The target was a DUF309 domain-containing protein from Bacillaceae.

Target sequence: MYPPHYIAFLTYFHVERDYFECHEVLELEWKKQADPDRLSPWVILIQIAVGLYHERRGNEKGARILYSRVENRLRERCFHLEDLGINEKQVQQDMHERSHSVGQATFTDYDLPLCDPFLIAIIQQAKRSKQTSVLTYEQLVHKHRYHHNKKEKRKKPN

Starting minibinder sequence: MSELMRRVLELVADAYILDERDVRELAENPDDLYVLFVSAKQYGFGNSELISDEMIKEFLEEINQ

Predicted complex (target, then binder):
Amino acid sequence: MYPPHYIAFLTYFHVERDYFECHEVLELEWKKQADPDRLSPWVILIQIAVGLYHERRGNEKGARILYSRVENRLRERCFHLEDLGINEKQVQQDMHERSHSVGQATFTDYDLPLCDPFLIAIIQQAKRSKQTSVLTYEQLVHKHRYHHNKKEKRKKPN
Amino acid sequence: MSELMRRVLELVADAYILDERDVRELAENPDDLYVLFVSAKQYGFGNSELISDEMIKEFLEEINQ
């Protein structure tokens, strides 16, 4: 059965589109290991989410660098994303496409290619139950871990 | 390699969870490293609170020499 933090990640990723929290929830669990493996499938998922976070904020170069590195790693070795119910070969193709399309097309949210019906059903049900987000679009796009108090520059010095 | 470059690489590798191969490649691509360094401060991942605006300016000056 899937870990609770992975289900939370998928919900942030597919339902809330909160790519900042995607990174937070997975990194928190990944760092609990005594010697966290930087080549784990968790890091792959974190880096995809961080890439989307940057692309949506308009940091096209940062997003492209991250997508390209994810694609290269998936080309070089198997990360066993199928054990997480994800079609790994499709992710590789998606990262290739996104790394070349950043800045050429309007940003679109990304759907991980889920291949486990259990996960697909969980996400579909969560989408049907979704209430209006507590965060505004601006708060979601510009979310920061550091204090979560960062505001648009025009409000106050800092 | 300068001390500033080494520190920037450490902060970026922490923010993006980069392995040693990524670090070596970024050391050879300072423009890409700069982009990731500025971004790490902006979104607050890793030890990004250790990144100051002054450090960003100093690093930009170093890579433009």

All structures and binding changes described here were computed, not measured.

The first design carried R21Q, in the binder's second helix. Arg21 formed a salt bridge with the target's Glu76 but also lay against its Arg73. The mutation ranked better and became the best design so far. Gln21 still packed on Arg73 and hydrogen-bonded to Glu76, so the likely benefit was keeping both partners without placing two positive charges together.

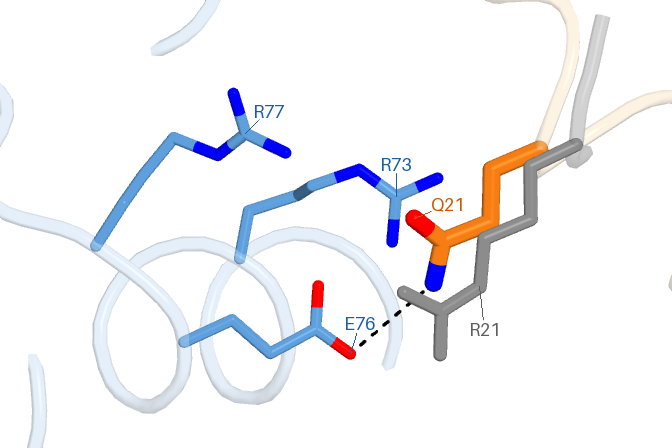
R21Q is shown with target Arg73, Glu76 and Arg77, the old side chain in gray, the new in orange and target residues in blue. Only one of the repeated predictions is pictured each time, with dashes for its possible hydrogen bonds; the text follows the consensus of the predictions, so the two can differ.

Y43N, in the third helix, replaced a tyrosine that rested on the target's His23, Val50, Tyr53 and His54. The predicted loss was large. Asn43 still touched Tyr53 and made hydrogen bonds to His54 and Arg57, but these apparently could not replace the broad packing of a ring. Tyr43 stayed.

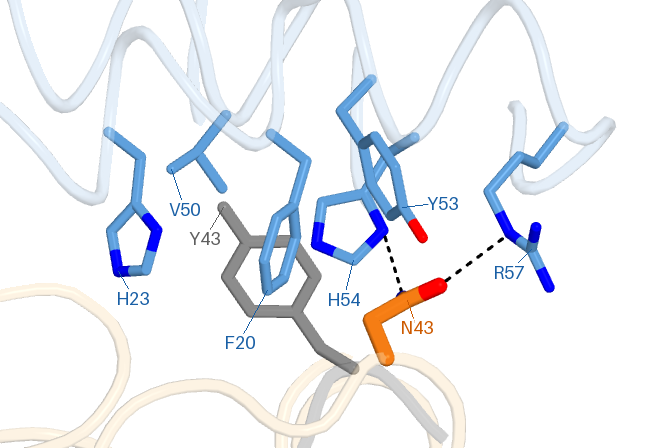
Y43N is shown with target His23, Val50, Tyr53, His54 and Arg57.

Next came D22E, lengthening a second-helix acid that formed salt bridges with the target's Arg69 and Arg73. The ranking hardly moved, and Asp22 was retained. Glu22 packed on both arginines and gained a backbone hydrogen bond with Arg69, but lost the Arg73 salt bridge, plausibly an even trade.

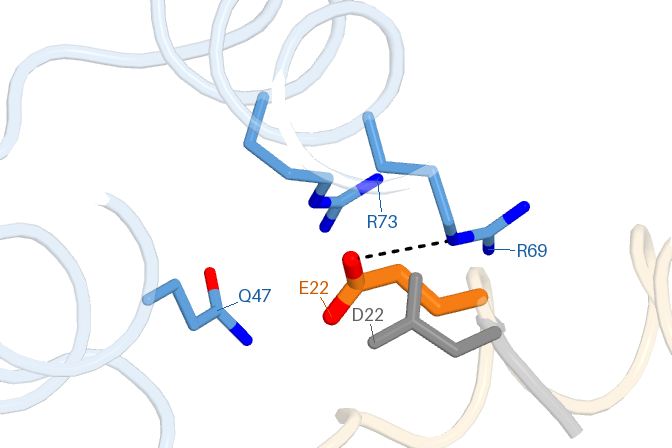
D22E is shown with target Gln47, Arg69 and Arg73.

In the third helix, Leu36 packed on the target's Ile65, and L36Y gave it an aromatic ring. This design ranked far worse and was dropped. The binder could no longer be placed reliably, so any explanation is tentative, but tyrosine may be too bulky here.

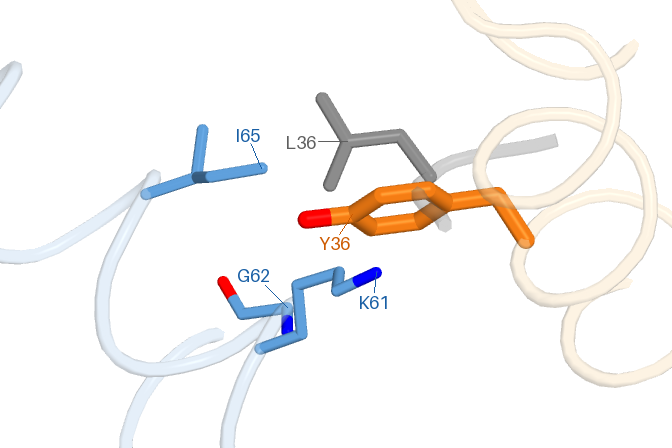
L36Y is shown with target Lys61, Gly62 and Ile65.

One helical turn away, D32R reversed the charge of an aspartate that also leaned on Ile65. A large predicted loss followed, and Asp32 stayed. Again the binding position was uncertain. A long positive side chain may be unwelcome near the target's Lys61 and Arg69.

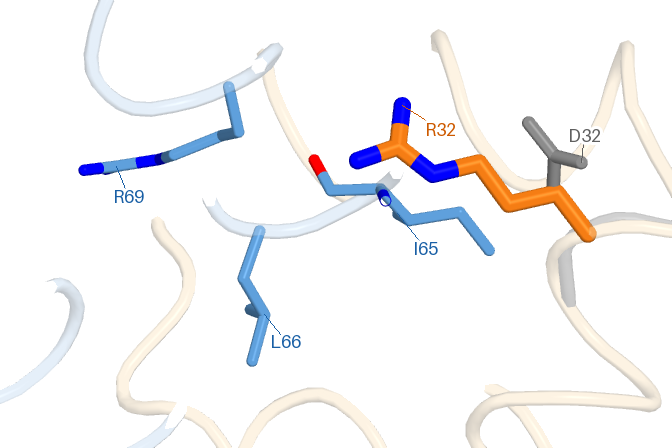
D32R is laid onto the earlier design's pose, with target Ile65, Leu66 and Arg69.

F45I altered the loop after the third helix, where Phe45 packed on the target's Phe20, His23 and Arg145. It ranked better and joined R21Q in the best design so far. Ile45 only grazed His23, Val50 and His54, while the binder's Tyr43 gained contact with the target's Asn59. Perhaps a smaller hydrophobic residue let its neighbor settle, though the contacts do not clearly explain the gain.

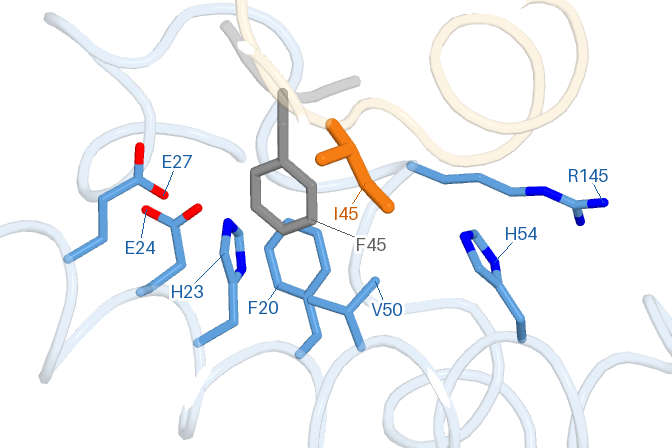
F45I is shown with target Phe20, His23, Val50, His54 and Arg145.

L60K put a charge in the fourth helix, where Leu60 had no lasting contact with the target. The prediction was essentially unchanged, and leucine was kept. Lys60 also stayed clear of the target, which probably explains the indifference.

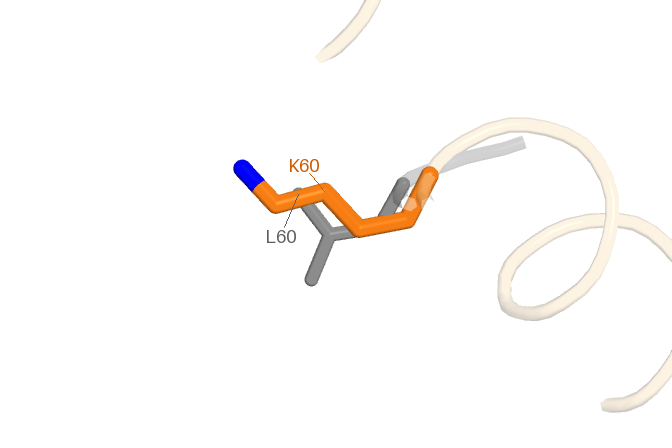
L60K is shown, with no target residue close enough to draw.

With Q42K, lysine replaced a third-helix glutamine that just brushed the target's His144. The design ranked far worse and was set aside. Lys42 found no steady partner, and the binder's Gln21 lost its packing on Arg73. These small changes do not account for so large an effect.

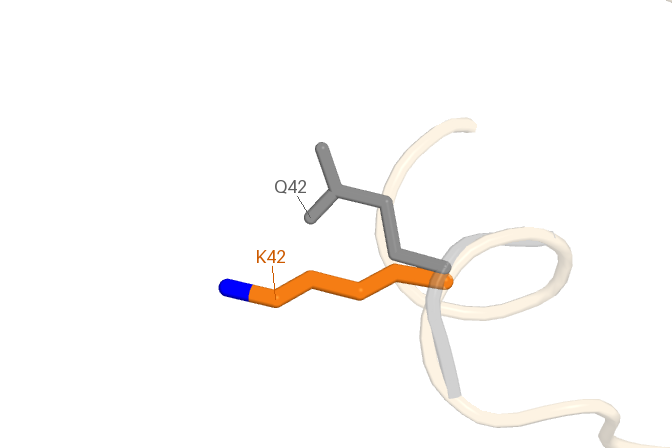
Q42K is shown with the old binder laid onto the new pose and no target residue close enough to draw.

S39A removed the hydroxyl from a third-helix serine that hydrogen-bonded to the target's Asn59. This brought a large predicted loss, so Ser39 remained. Alanine still touched Asn59, but the binder shifted, and its Ala13 and Tyr16 lost hydrogen bonds to the target's Arg38, Gln47 and His54. The serine's small polar contact seems to help hold the whole binder in register.

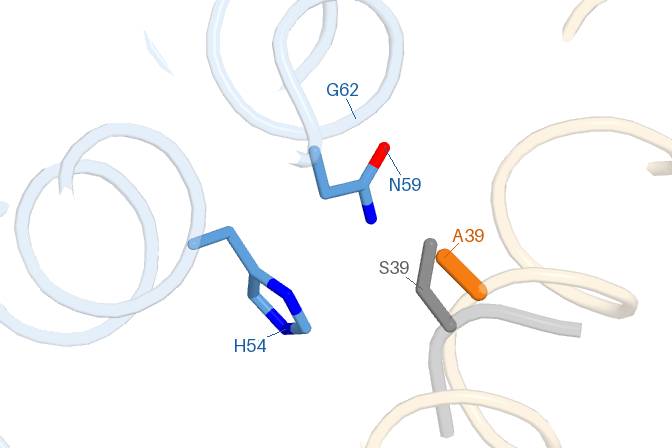
S39A is shown with target His54, Asn59 and Gly62.

D53P changed a fourth-helix aspartate that made no steady contact with the target. It ranked far worse and was discarded. Pro53 made none either, so the cause may lie within the binder, where proline would restrict the backbone and remove an amide hydrogen.

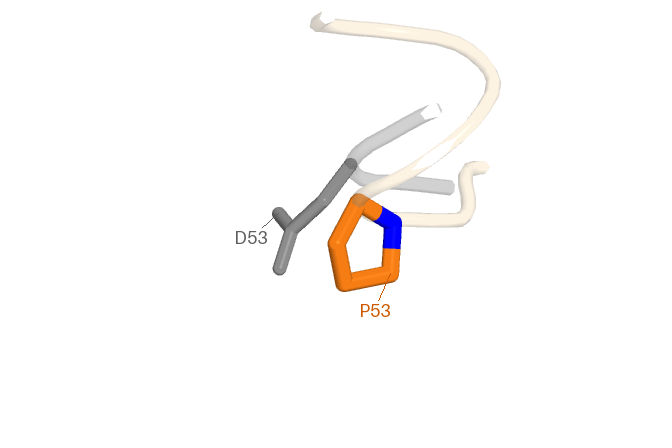
D53P is shown, with no target residue close enough to draw.

I17A shortened a residue in the loop after the first helix. Ile17 nestled among the target's Glu27, Trp30, Arg38, Val43 and Ile46, with a backbone hydrogen bond to Gln47. The predicted loss was large, and isoleucine stayed. Ala17 reached only Trp30, and the binder's Tyr16 also lost its bond to Gln47. A methyl group probably left the pocket underfilled.

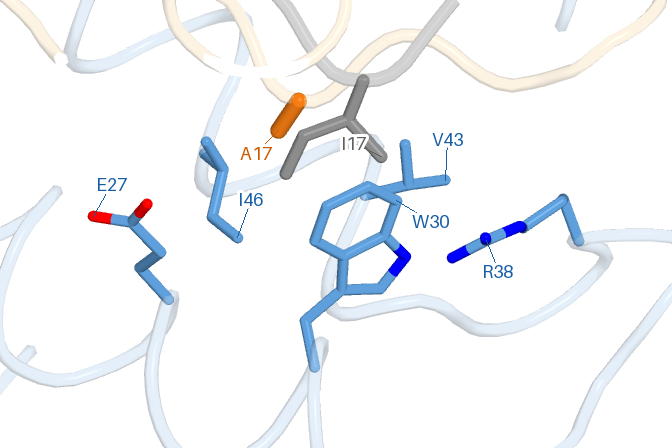
I17A is shown with target Glu27, Trp30, Arg38, Val43 and Ile46.

I17W put a much larger side chain in place of that same pocket-filling isoleucine. It ranked far worse and was not kept. Trp17 touched Glu27, Trp30 and Ile46, but the binder moved, losing backbone hydrogen bonds with Arg38 and Gln47. Together, the two mutations suggested a pocket that needs a hydrophobic side chain of about isoleucine's size.

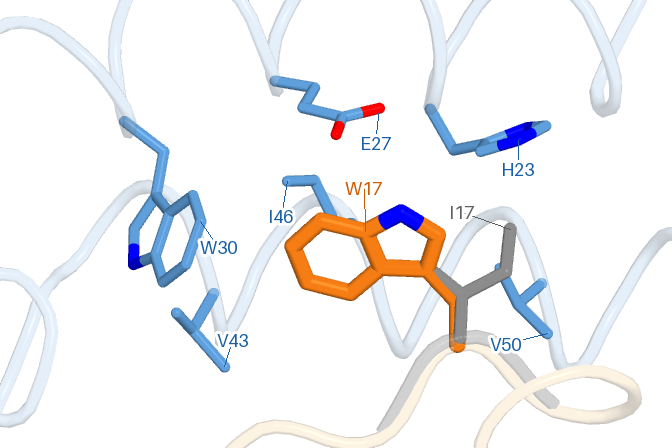
I17W is shown with the old binder laid onto the new pose, beside target Glu27, Trp30, Val43 and Ile46.

G46V added a side chain to a loop glycine with no regular target contact. This design ranked worse, leaving Gly46 in place. Val46 only skimmed the target's Glu27, and its branched side chain may have hindered a turn that glycine makes easily.

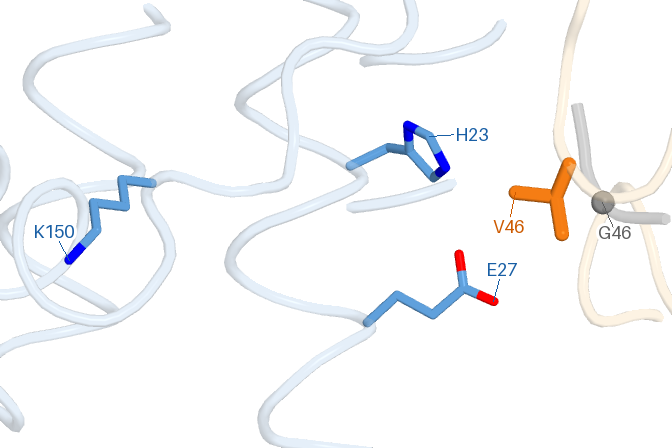
G46V is shown with target His23, Glu27 and Lys150.

Further along that loop, E49K reversed the charge of a glutamate that lightly touched the target's His148. The result was a predicted gain, and Lys49 entered the best design so far. It had no steady target contact, so the reason remained unclear. Longer-range electrostatics or an effect on the loop's shape were possibilities.

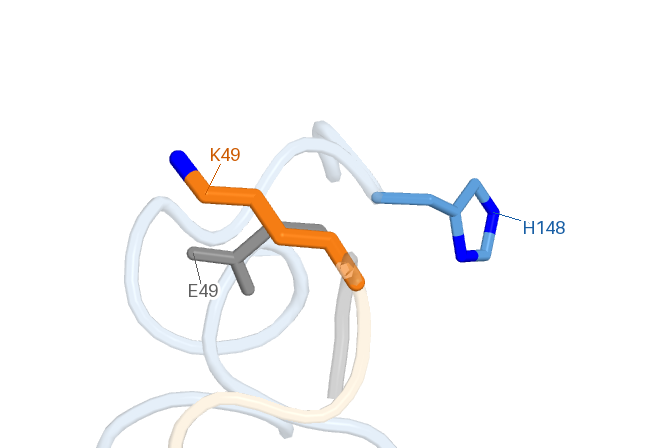
E49K is shown with target His148.

I45R returned to position 45, where isoleucine now packed on the target's Phe20 and Tyr53. The design ranked far worse, and Ile45 was retained. Arg45 packed on Phe20 and His23 and formed salt bridges with Glu24 and Glu27, but the binder's Tyr43 lost its backbone bond with Tyr53 and its packing on Arg57 and Asn59. The new charge pairs probably did not repay that disturbance.

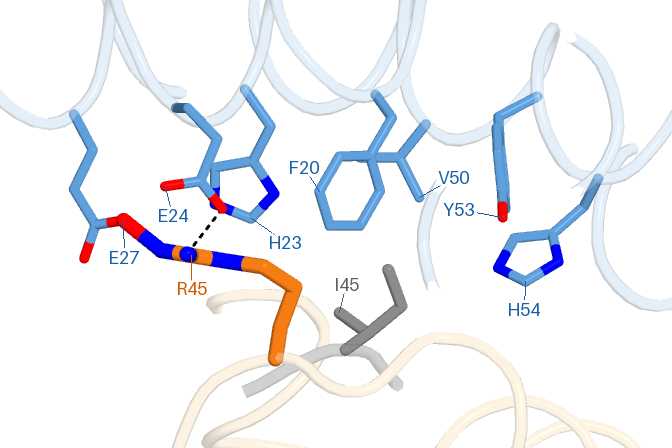
I45R is shown with target Phe20, His23, Glu24, Glu27 and Tyr53.

D19Q neutralized a loop aspartate that packed on the target's Leu39 and formed a salt bridge with Arg73. A large predicted loss ruled it out. Gln19 lay against Trp30 and Val43 instead, and the shifted binder lost backbone bonds with Arg38 and Gln47. The salt bridge likely helps anchor this loop.

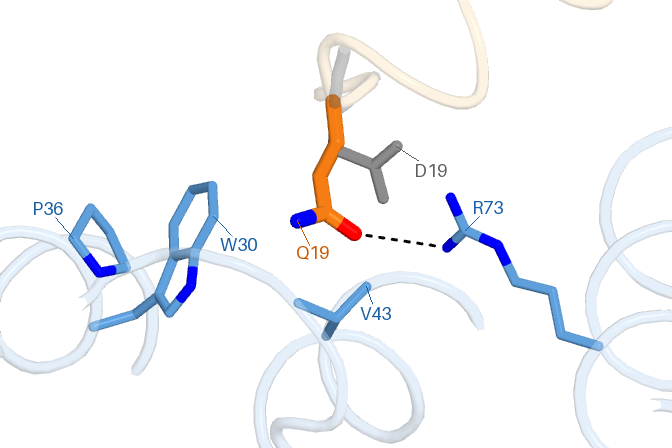
D19Q is shown with the old binder laid onto the new pose, beside target Trp30, Val43 and Arg73.

Y43Q revisited Tyr43, which by then packed on the target's Tyr53, His54, Arg57 and Asn59 and made a backbone hydrogen bond with Tyr53. It ranked far worse, and tyrosine stayed. No dependable binding arrangement emerged. As with asparagine, an amide seemed a poor substitute for the ring.

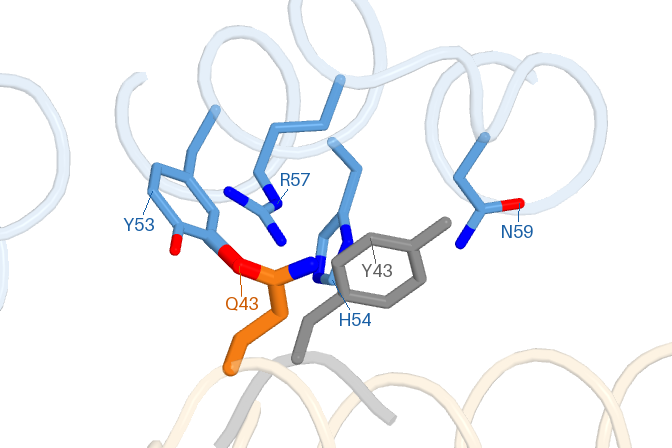
Y43Q is shown with target Tyr53, His54, Arg57 and Asn59.

In the first helix, D14Q replaced an aspartate that formed a salt bridge with the target's Arg38. The mutation ranked worse and was left out. Gln14 made only glancing contact with Glu27, Lys31 and Arg38, so the lost charge pair was the likely cost.

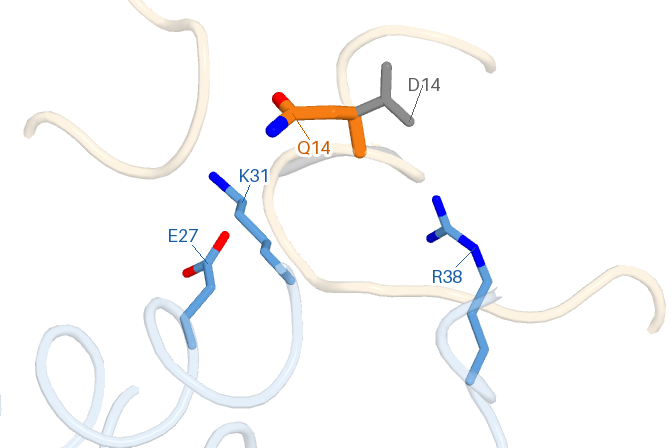
D14Q is shown with target Glu27, Lys31 and Arg38.

The best design overall carried R21Q/F45I/E49K. It ranked far better than the start, and its interface was predicted with confidence.

Final sequence: MSELMRRVLELVADAYILDEQDVRELAENPDDLYVLFVSAKQYGIGNSKLISDEMIKEFLEEINQ

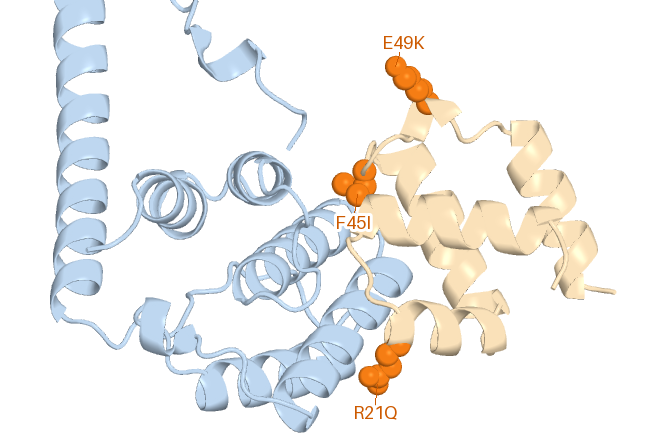
The final complex is shown with the target in pale blue, the binder in pale orange and the side chains that differ from the start as orange spheres.

For this target, the predictions favored a medium-sized, branched hydrophobe at binder position 17, in the pocket lined by the target's Trp30, Val43 and Ile46, with nearby backbone bonds to Arg38 and Gln47. They favored acids at binder positions 14, 19 and 22, facing the target's Arg38, Arg73 and Arg69, and neutral glutamine at 21. On the binder's other flank, they preferred Asp32 and Leu36 against the target's Ile65, Ser39 bonded to Asn59, the Tyr43 ring against Tyr53 and His54, and a compact hydrophobe at 45. Lys49 was favored for reasons unknown.

The changes to avoid, by these predictions, were shrinking or enlarging residue 17, neutralizing 14 or 19, adding bulk at 36, removing the hydroxyl at 39 or the ring at 43, and placing positive charge at 32, 42 or 45. Even away from the main contacts, the predictions disfavored valine at 46 and proline at 53.